Q: The target is a transposase IS200-like domain-containing protein from Planctomycetota, with the sequence: MNVEPLGYFITFTVYGTFLQGDARWWRSRENGVQPPQPLVQQWHRDRLNHKVILLDQLQRDAVEAEAERLAVFRHWKLWCVSARSNHVHVVLSANASSGRRIRDQIKANCTRVLRQRWPVFVDRPVWTVGGDWKCISEEDELEQVIVYVREAQDRKGRDCW

The starting design is a 63-residue minibinder: QSEFLEFLEDQADYYKAALYIRSSSGSYSDDDDDDDDAAIEAEFAAFRRFAEKYGLLEELGLA

Predicted structure:
Amino acid sequence: MNVEPLGYFITFTVYGTFLQGDARWWRSRENGVQPPQPLVQQWHRDRLNHKVILLDQLQRDAVEAEAERLAVFRHWKLWCVSARSNHVHVVLSANASSGRRIRDQIKANCTRVLRQRWPVFVDRPVWTVGGDWKCISEEDELEQVIVYVREAQDRKGRDCW
Amino acid sequence: QSEFLEFLEDQADYYKAALYIRSSSGSYSDDDDDDDDAAIEAEFAAFRRFAEKYGLLEELGLA
Repeated sequence: MNVEPLGYFITFTVYGTFLQGDARWWRSRENGVQPPQPLVQQWHRDRLNHKVILLDQLQRDAVEAEAERLAVFRHWKLWCVSARSNHVHVVLSANASSGRRIRDQIKANCTRVLRQRWPVFVDRPVWTVGGDWKCISEEDELEQVIVYVREAQDRKGRDCW
Repeated sequence: QSEFLEFLEDQADYYKAALYIRSSSGSYSDDDDDDDDAAIEAEFAAFRRFAEKYGLLEELGLA
């Protein structure tokens, strides 16, 4: 019979395929030497030309808050959520749900919140279609994934020296 | 400048997680081509070479 996993590790990405699934950006810059300022300017221009909307800090906070709200509403145990400029990680446990449905519900509710507060998200995709999930069946693995997500977030923006 | 570096840190985190998810059984993706794992590995390799060229490996946690 169906054995329900201990948890799910879910990842979905911000809409903008040249930044997420297209290695050509990296390859076309690995062979030419450019100073940092022109590289940063190229990145900004390419982002604008491809209409990529990365999440700023307020938007990331809103995504994390909505994931927390939805988990309470659905009676899911949310272990952690990390929204970054270009993707979101979610680790949670849920009964009688599938990873696909959980991911889709989180994406849909975060889209609603983002569009309600920031008009730039209206009438366009917010997330790449789909996304990944992993069923976690062992408690040690669940703990390792939670630590990974929390430690990566703790290192972000910190300046030890 | 710092926005670009933050994006690179986020991209490195994405690749690490994506490779973890796709390296084990029990993972799922709506992109159903089996070449996705090889594509992610190739993307990461290109990203790492880019980061190495610009001296960013240690800052991005890829050293």

Where do they meet?

A: The binder's first helix runs from target Trp43 and Arg47, past Arg84 and His87, to Phe9. The following loop lies along the target strand around Lys134, and the second helix covers target Trp26 and Leu39. All structures and binding changes here are computed, with none measured in a laboratory.

Q: Binder Tyr15 hydrogen-bonds to target Trp26, and Lys53 rests against target Val33. What do Tyr15Phe and Lys53Gln do together?

A: Predicted binding is essentially unchanged, so the starting design stays. Phe15 packs against target Phe18, perhaps offsetting the lost hydrogen bond, while Gln53 only grazes Val33.

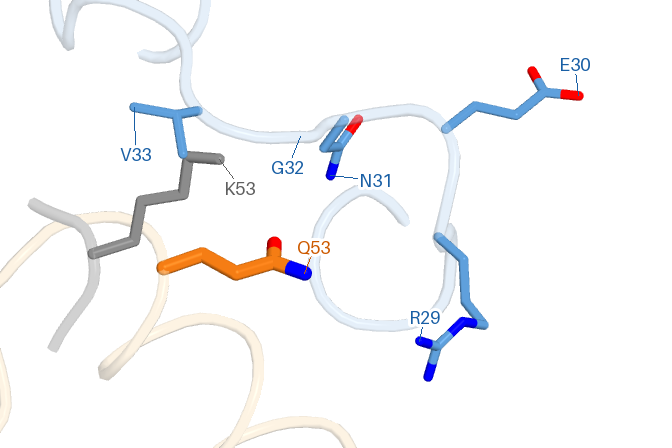
Lys53Gln near target Glu30 and Val33, with the old side chain gray, the new one orange and target residues blue. Each close-up shows one of several predicted models, with close polar atoms joined by dashes; a bond that most other predictions lack is treated as absent in the text.

Q: Binder Glu3 lies against target Trp43 and forms a salt bridge with Arg47. What about Glu3Arg?

A: It is predicted to impair binding greatly, and no reliable pose emerges. A positive charge facing Arg47 probably turns attraction into repulsion.

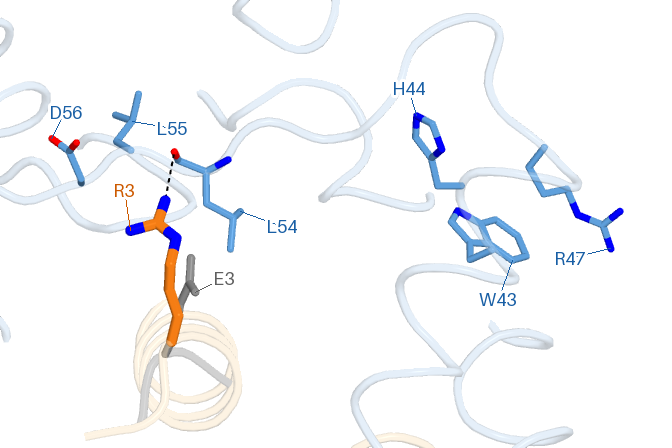
Glu3Arg with target Trp43, His44 and Arg47.

Q: And Glu3Lys, at that same contact with Trp43 and Arg47?

A: This too is a large predicted loss, with the binder's placement uncertain. Lysine presumably brings the same charge conflict.

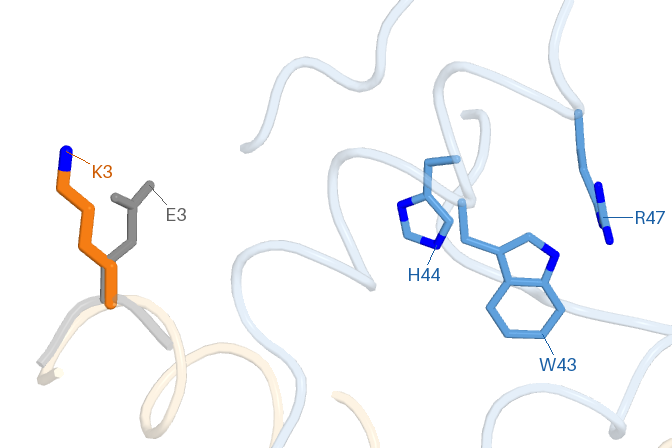
Glu3Lys beside target Trp43, His44 and Arg47.

Q: Binder Gln1 brushes target Val40, and the Ser25 backbone hydrogen-bonds to target Lys134. How does Gln1Leu with Ser25Asp fare?

A: The prediction hardly moves, and neither is kept. Leu1 finds no lasting partner and Asp25 only skims Lys134, suggesting that the original contacts matter little here.

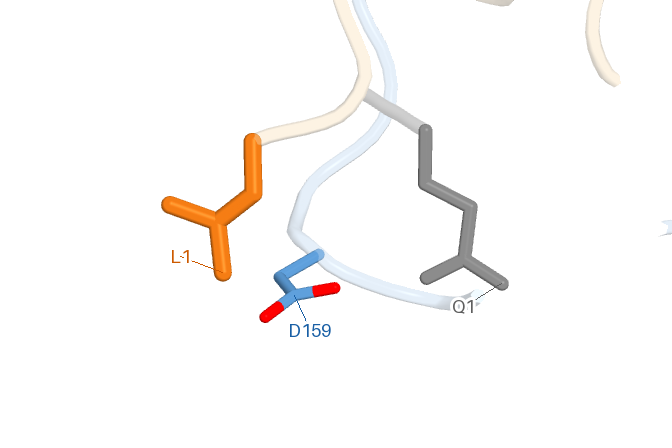
Gln1Leu near target Asp159, with the old binder laid onto the new pose.

Q: Binder Ala17 sits against target Phe9. What does Ala17Ser do?

A: It is predicted to improve binding, and becomes the best design so far. Ser17 still packs against Phe9 and shows no new hydrogen bond, so the contacts leave the gain unexplained.

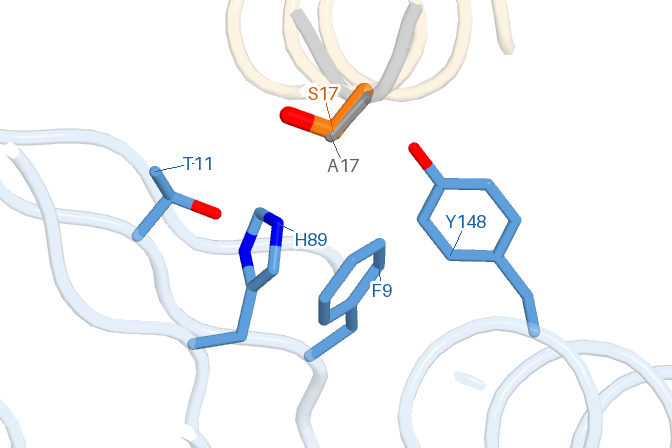
Ala17Ser among target Phe9, Thr11, His89 and Tyr148.

Q: On that Ser17 design, what about Gln1His and Glu3Ser, replacing the light touch on target Val40 and the contacts with Trp43 and Arg47?

A: The pair gives a large predicted loss and no dependable pose. Losing the glutamate is the likelier cause, given the earlier variants, though His1 is not tested alone.

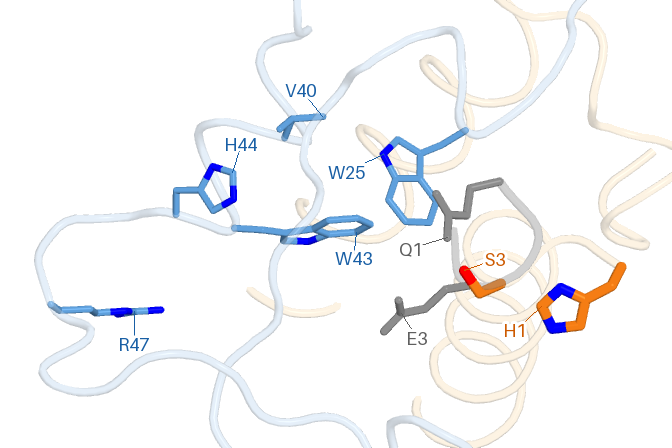
Glu3Ser and Gln1His with target Val40, Trp43 and Arg47.

Q: Binder Phe4 nestles among target Leu39, Val40 and Trp43, while Ala39 has no regular partner. What follows from Phe4Tyr with Ala39Glu?

A: Predicted binding falls sharply, and the binder cannot be placed with confidence. A hydroxyl entering a greasy patch or the added charge could be responsible; this variant cannot separate them.

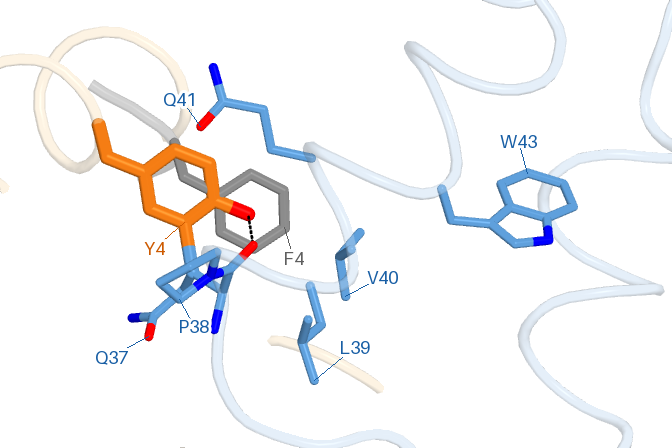
Phe4Tyr against target Leu39, Val40 and Trp43.

Q: Binder Asp10 forms a salt bridge with target Arg84 and hydrogen-bonds to Ser85; Tyr54 leans on target Leu39. What about Asp10Thr and Tyr54Trp?

A: They are predicted to impair binding severely, leaving no trustworthy pose. Threonine cannot supply the charge that pairs with Arg84, but the bulkier tryptophan may also contribute.

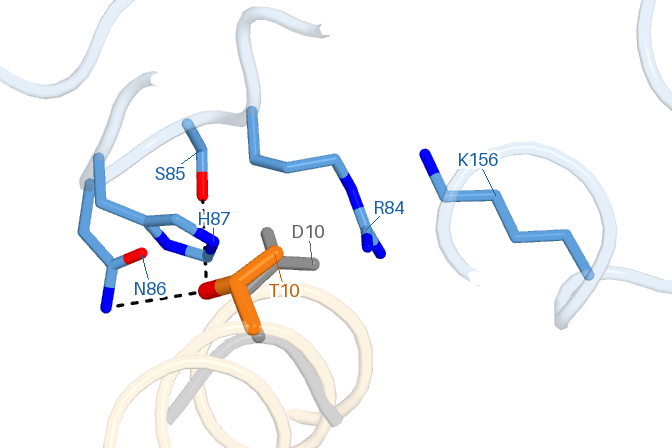
Asp10Thr near target Arg84, Ser85 and Asn86.

Q: Binder Asp13 pairs with target Arg84 and hydrogen-bonds to His87, His89 and Tyr148. What if Asp13Tyr accompanies Glu3Asp, at the Arg47 salt bridge?

A: The result is a large predicted loss, with the pose unresolved. A bulky ring probably disrupts that polar network, and the shorter Asp3 may not reach Arg47. Either could suffice.

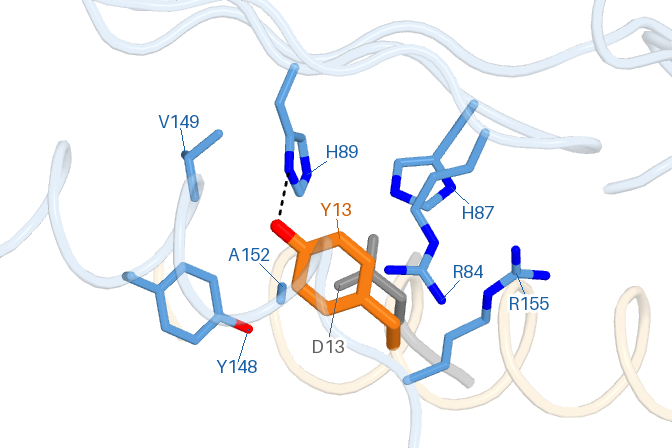
Asp13Tyr among target Arg84, His87, His89 and Tyr148.

Q: What does Tyr54Gln do alone, where the binder's ring meets target Leu39?

A: It is predicted to impair binding. Gln54 hydrogen-bonds to the backbone of target Glu30 but leaves Leu39, and binder Glu3 loses its contacts. The polar bond seems a poor substitute for aromatic packing.

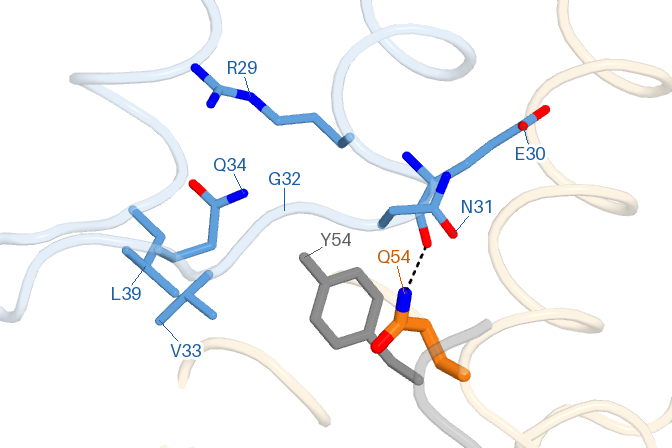
Tyr54Gln with target Glu30, Val33 and Leu39.

Q: In the binder's loop, Ser27 touches target Lys134 and Asp35 has no stable contact. How do Ser27Pro and Asp35Pro fare?

A: They bring a large predicted gain, and join Ser17 in the best design so far. Pro27 packs against target Cys135 with a backbone-to-backbone hydrogen bond, and Pro35 rests on target Gly131 and Asp132. Binder Ser24 and Gly26 gain hydrogen bonds to Lys134. Prolines restrict the backbone and may hold the loop in a fitting shape, though neither can be credited alone.

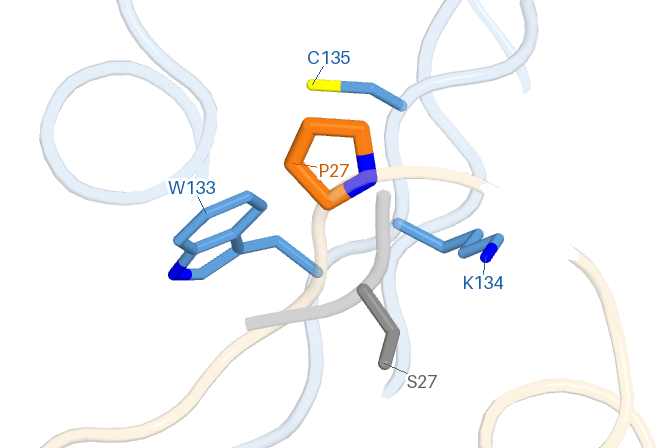
Ser27Pro along target Trp133, Lys134 and Cys135.

Q: Binder Phe4 now contacts target Trp25, Leu39, Val40 and Trp43, and Glu9 grazes target Arg84. What about Phe4Tyr with Glu9Arg?

A: Predicted binding stays level, and neither is kept. Tyr4 retains Trp43 and hydrogen-bonds to the backbone of target Pro36, while Arg9 approaches the like-charged target Lys156. Tyrosine can apparently be accommodated, which casts suspicion on the earlier Ala39Glu, although the background differs. Binder Glu3 also loses its salt bridge here, so that bond alone cannot explain its sensitivity.

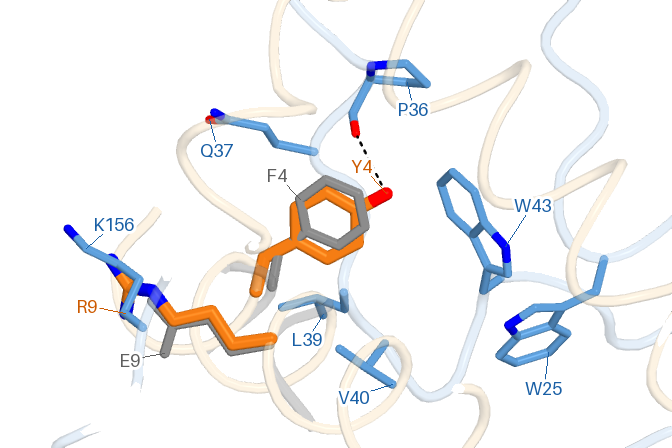
Phe4Tyr and Glu9Arg with target Pro36, Trp43 and Lys156.

Q: Binder Ala42 just brushes target Ala23. What does Ala42Glu change?

A: There is no appreciable predicted change, so Ala42 stays. Glu42 forms a salt bridge with target Arg27, perhaps too exposed to water to add much.

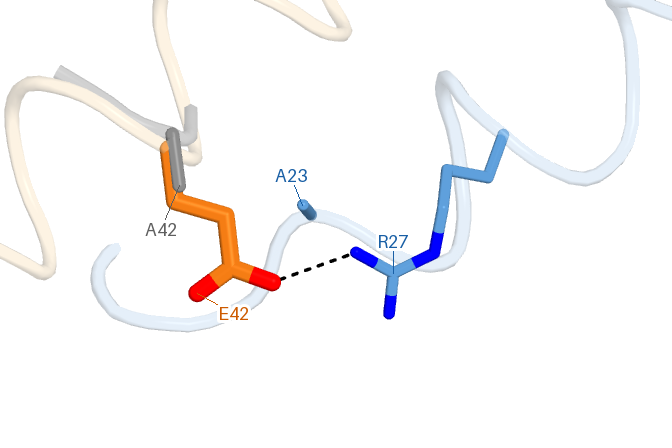
Ala42Glu near target Ala23 and Arg27.

Q: Binder Ser24 hydrogen-bonds to target Lys134 through both backbone and side chain. What about Ser24Ala?

A: It is predicted to impair binding greatly. Ala24 makes only glancing contact with target Lys134 and Glu141, and binder Gly26 loses its bond to Lys134. The hydroxyl probably helps anchor the loop.

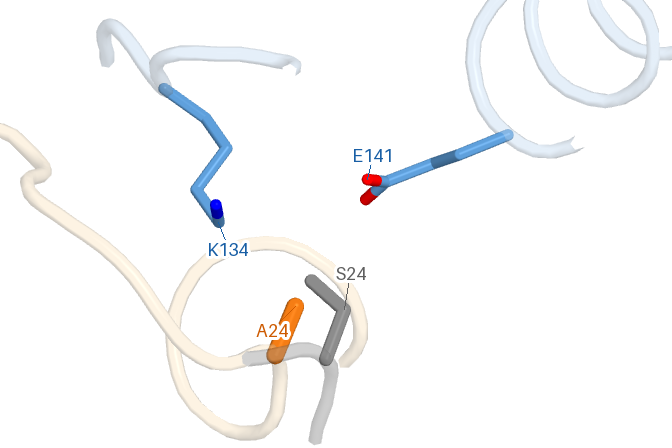
Ser24Ala beside target Lys134 and Glu141.

Q: Binder Tyr14 packs against target Thr11, Thr13 and His87, while Gln1 brushes Val40. What happens with Gln1Asp and Tyr14Leu?

A: A large predicted loss follows. Asp1 has no consistent partner, and Leu14 trades Thr11 for target Phe18. The binder shifts, breaking the salt bridge from its Asp13 to target Arg84. The aromatic ring may help seat the helix, though its loss is not isolated.

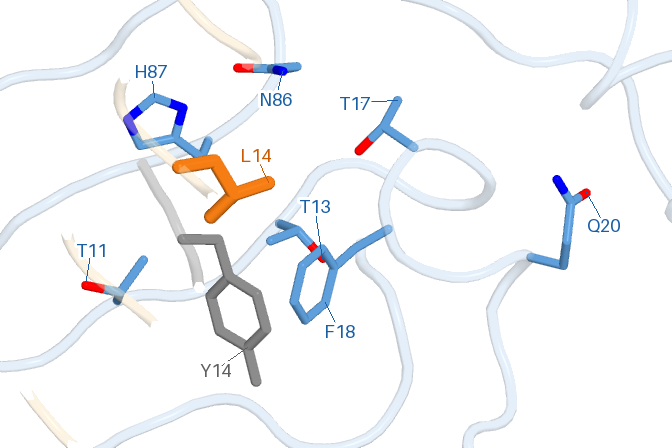
Tyr14Leu among target Thr11, Thr13, Phe18 and His87.

Q: What about Ser24Thr, at the serine bonded to target Lys134?

A: Predicted binding holds steady, and serine stays. Thr24 preserves the backbone and side-chain bonds to Lys134. Set beside the alanine result, this points to the hydroxyl as the useful feature.

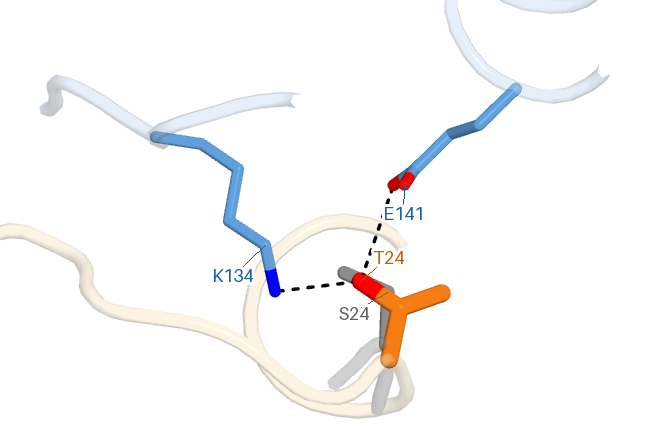
Ser24Thr with target Lys134 and Glu141.

Q: Binder Glu43 hydrogen-bonds to the backbone of target Gly21, and Arg49 forms a salt bridge with target Glu30. How do Glu43His and Arg49His fare?

A: The pair is neutral in the prediction and is not kept. His43 packs against target Phe18, Leu19 and Ala23 and bonds to the Leu19 backbone, while His49 loses contact. Gains and losses may cancel.

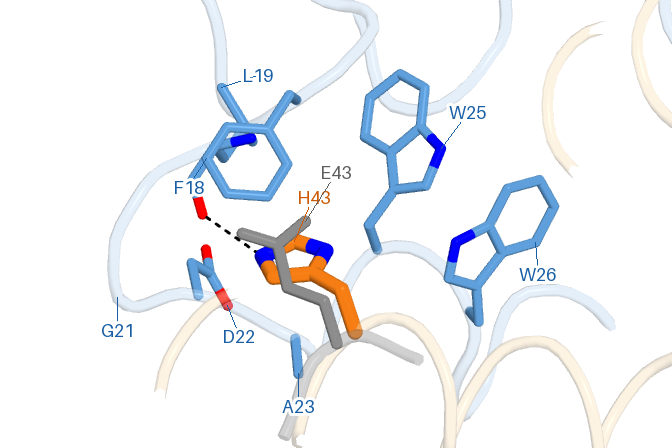
Glu43His near target Phe18, Leu19, Gly21 and Ala23.

Q: Binder Gln11 hydrogen-bonds to target Asn86, and Tyr28 lies against target Lys134. What about Gln11Tyr with Tyr28Gln?

A: Together they give a large predicted loss. Tyr11 leaves Asn86 to pack against target Phe18 and Trp26 and bond to the Thr17 backbone. Gln28 still touches Lys134, but binder Ser24 and Gly26 lose their backbone bonds to it. A loosened loop may be the cause, though either mutation could be responsible.

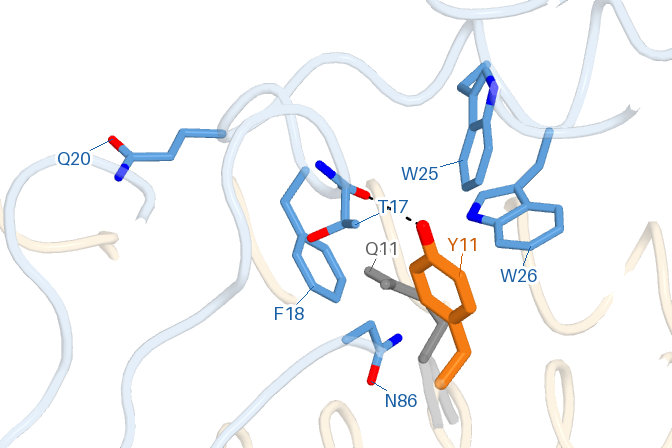
Gln11Tyr among target Thr17, Phe18, Trp26 and Asn86.

Q: Which design is best overall?

A: The one carrying Ala17Ser, Ser27Pro and Asp35Pro, a large predicted gain over the start with a confidently modelled interface: QSEFLEFLEDQADYYKSALYIRSSSGPYSDDDDDPDDAAIEAEFAAFRRFAEKYGLLEELGLA

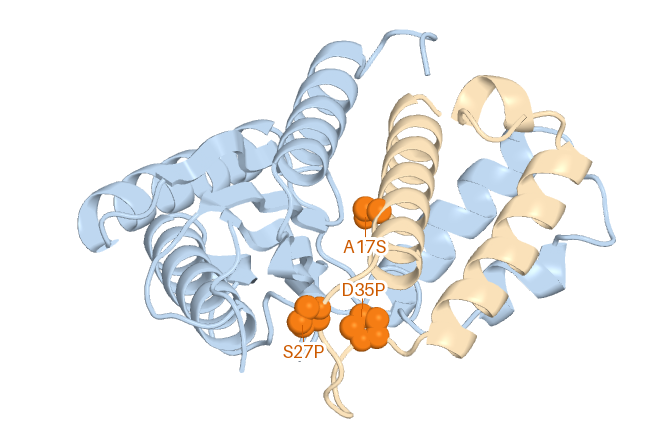
The final complex, with the target pale blue, the binder pale orange and side chains that differ from the start as orange spheres.

Q: What does this target want from a binder?

A: The predictions favor acidic residues along the first helix: Glu3 facing target Arg47, and Asp10 and Asp13 at target Arg84, although the aspartates are only changed alongside other mutations. They favor aromatic rings at binder positions 4, 14 and 54, against target Trp43, His87 and Leu39 respectively, and serine over alanine at 17. In the loop, they favor serine or threonine at 24 to hold target Lys134, and prolines at 27 and 35 as a pair.

They argue against positive charge at binder position 3, removing the hydroxyl at 24, and glutamine at 54, and less directly against replacing Gln11 and Tyr28 together. A new salt bridge at the edge, as at binder position 42, brings no predicted benefit.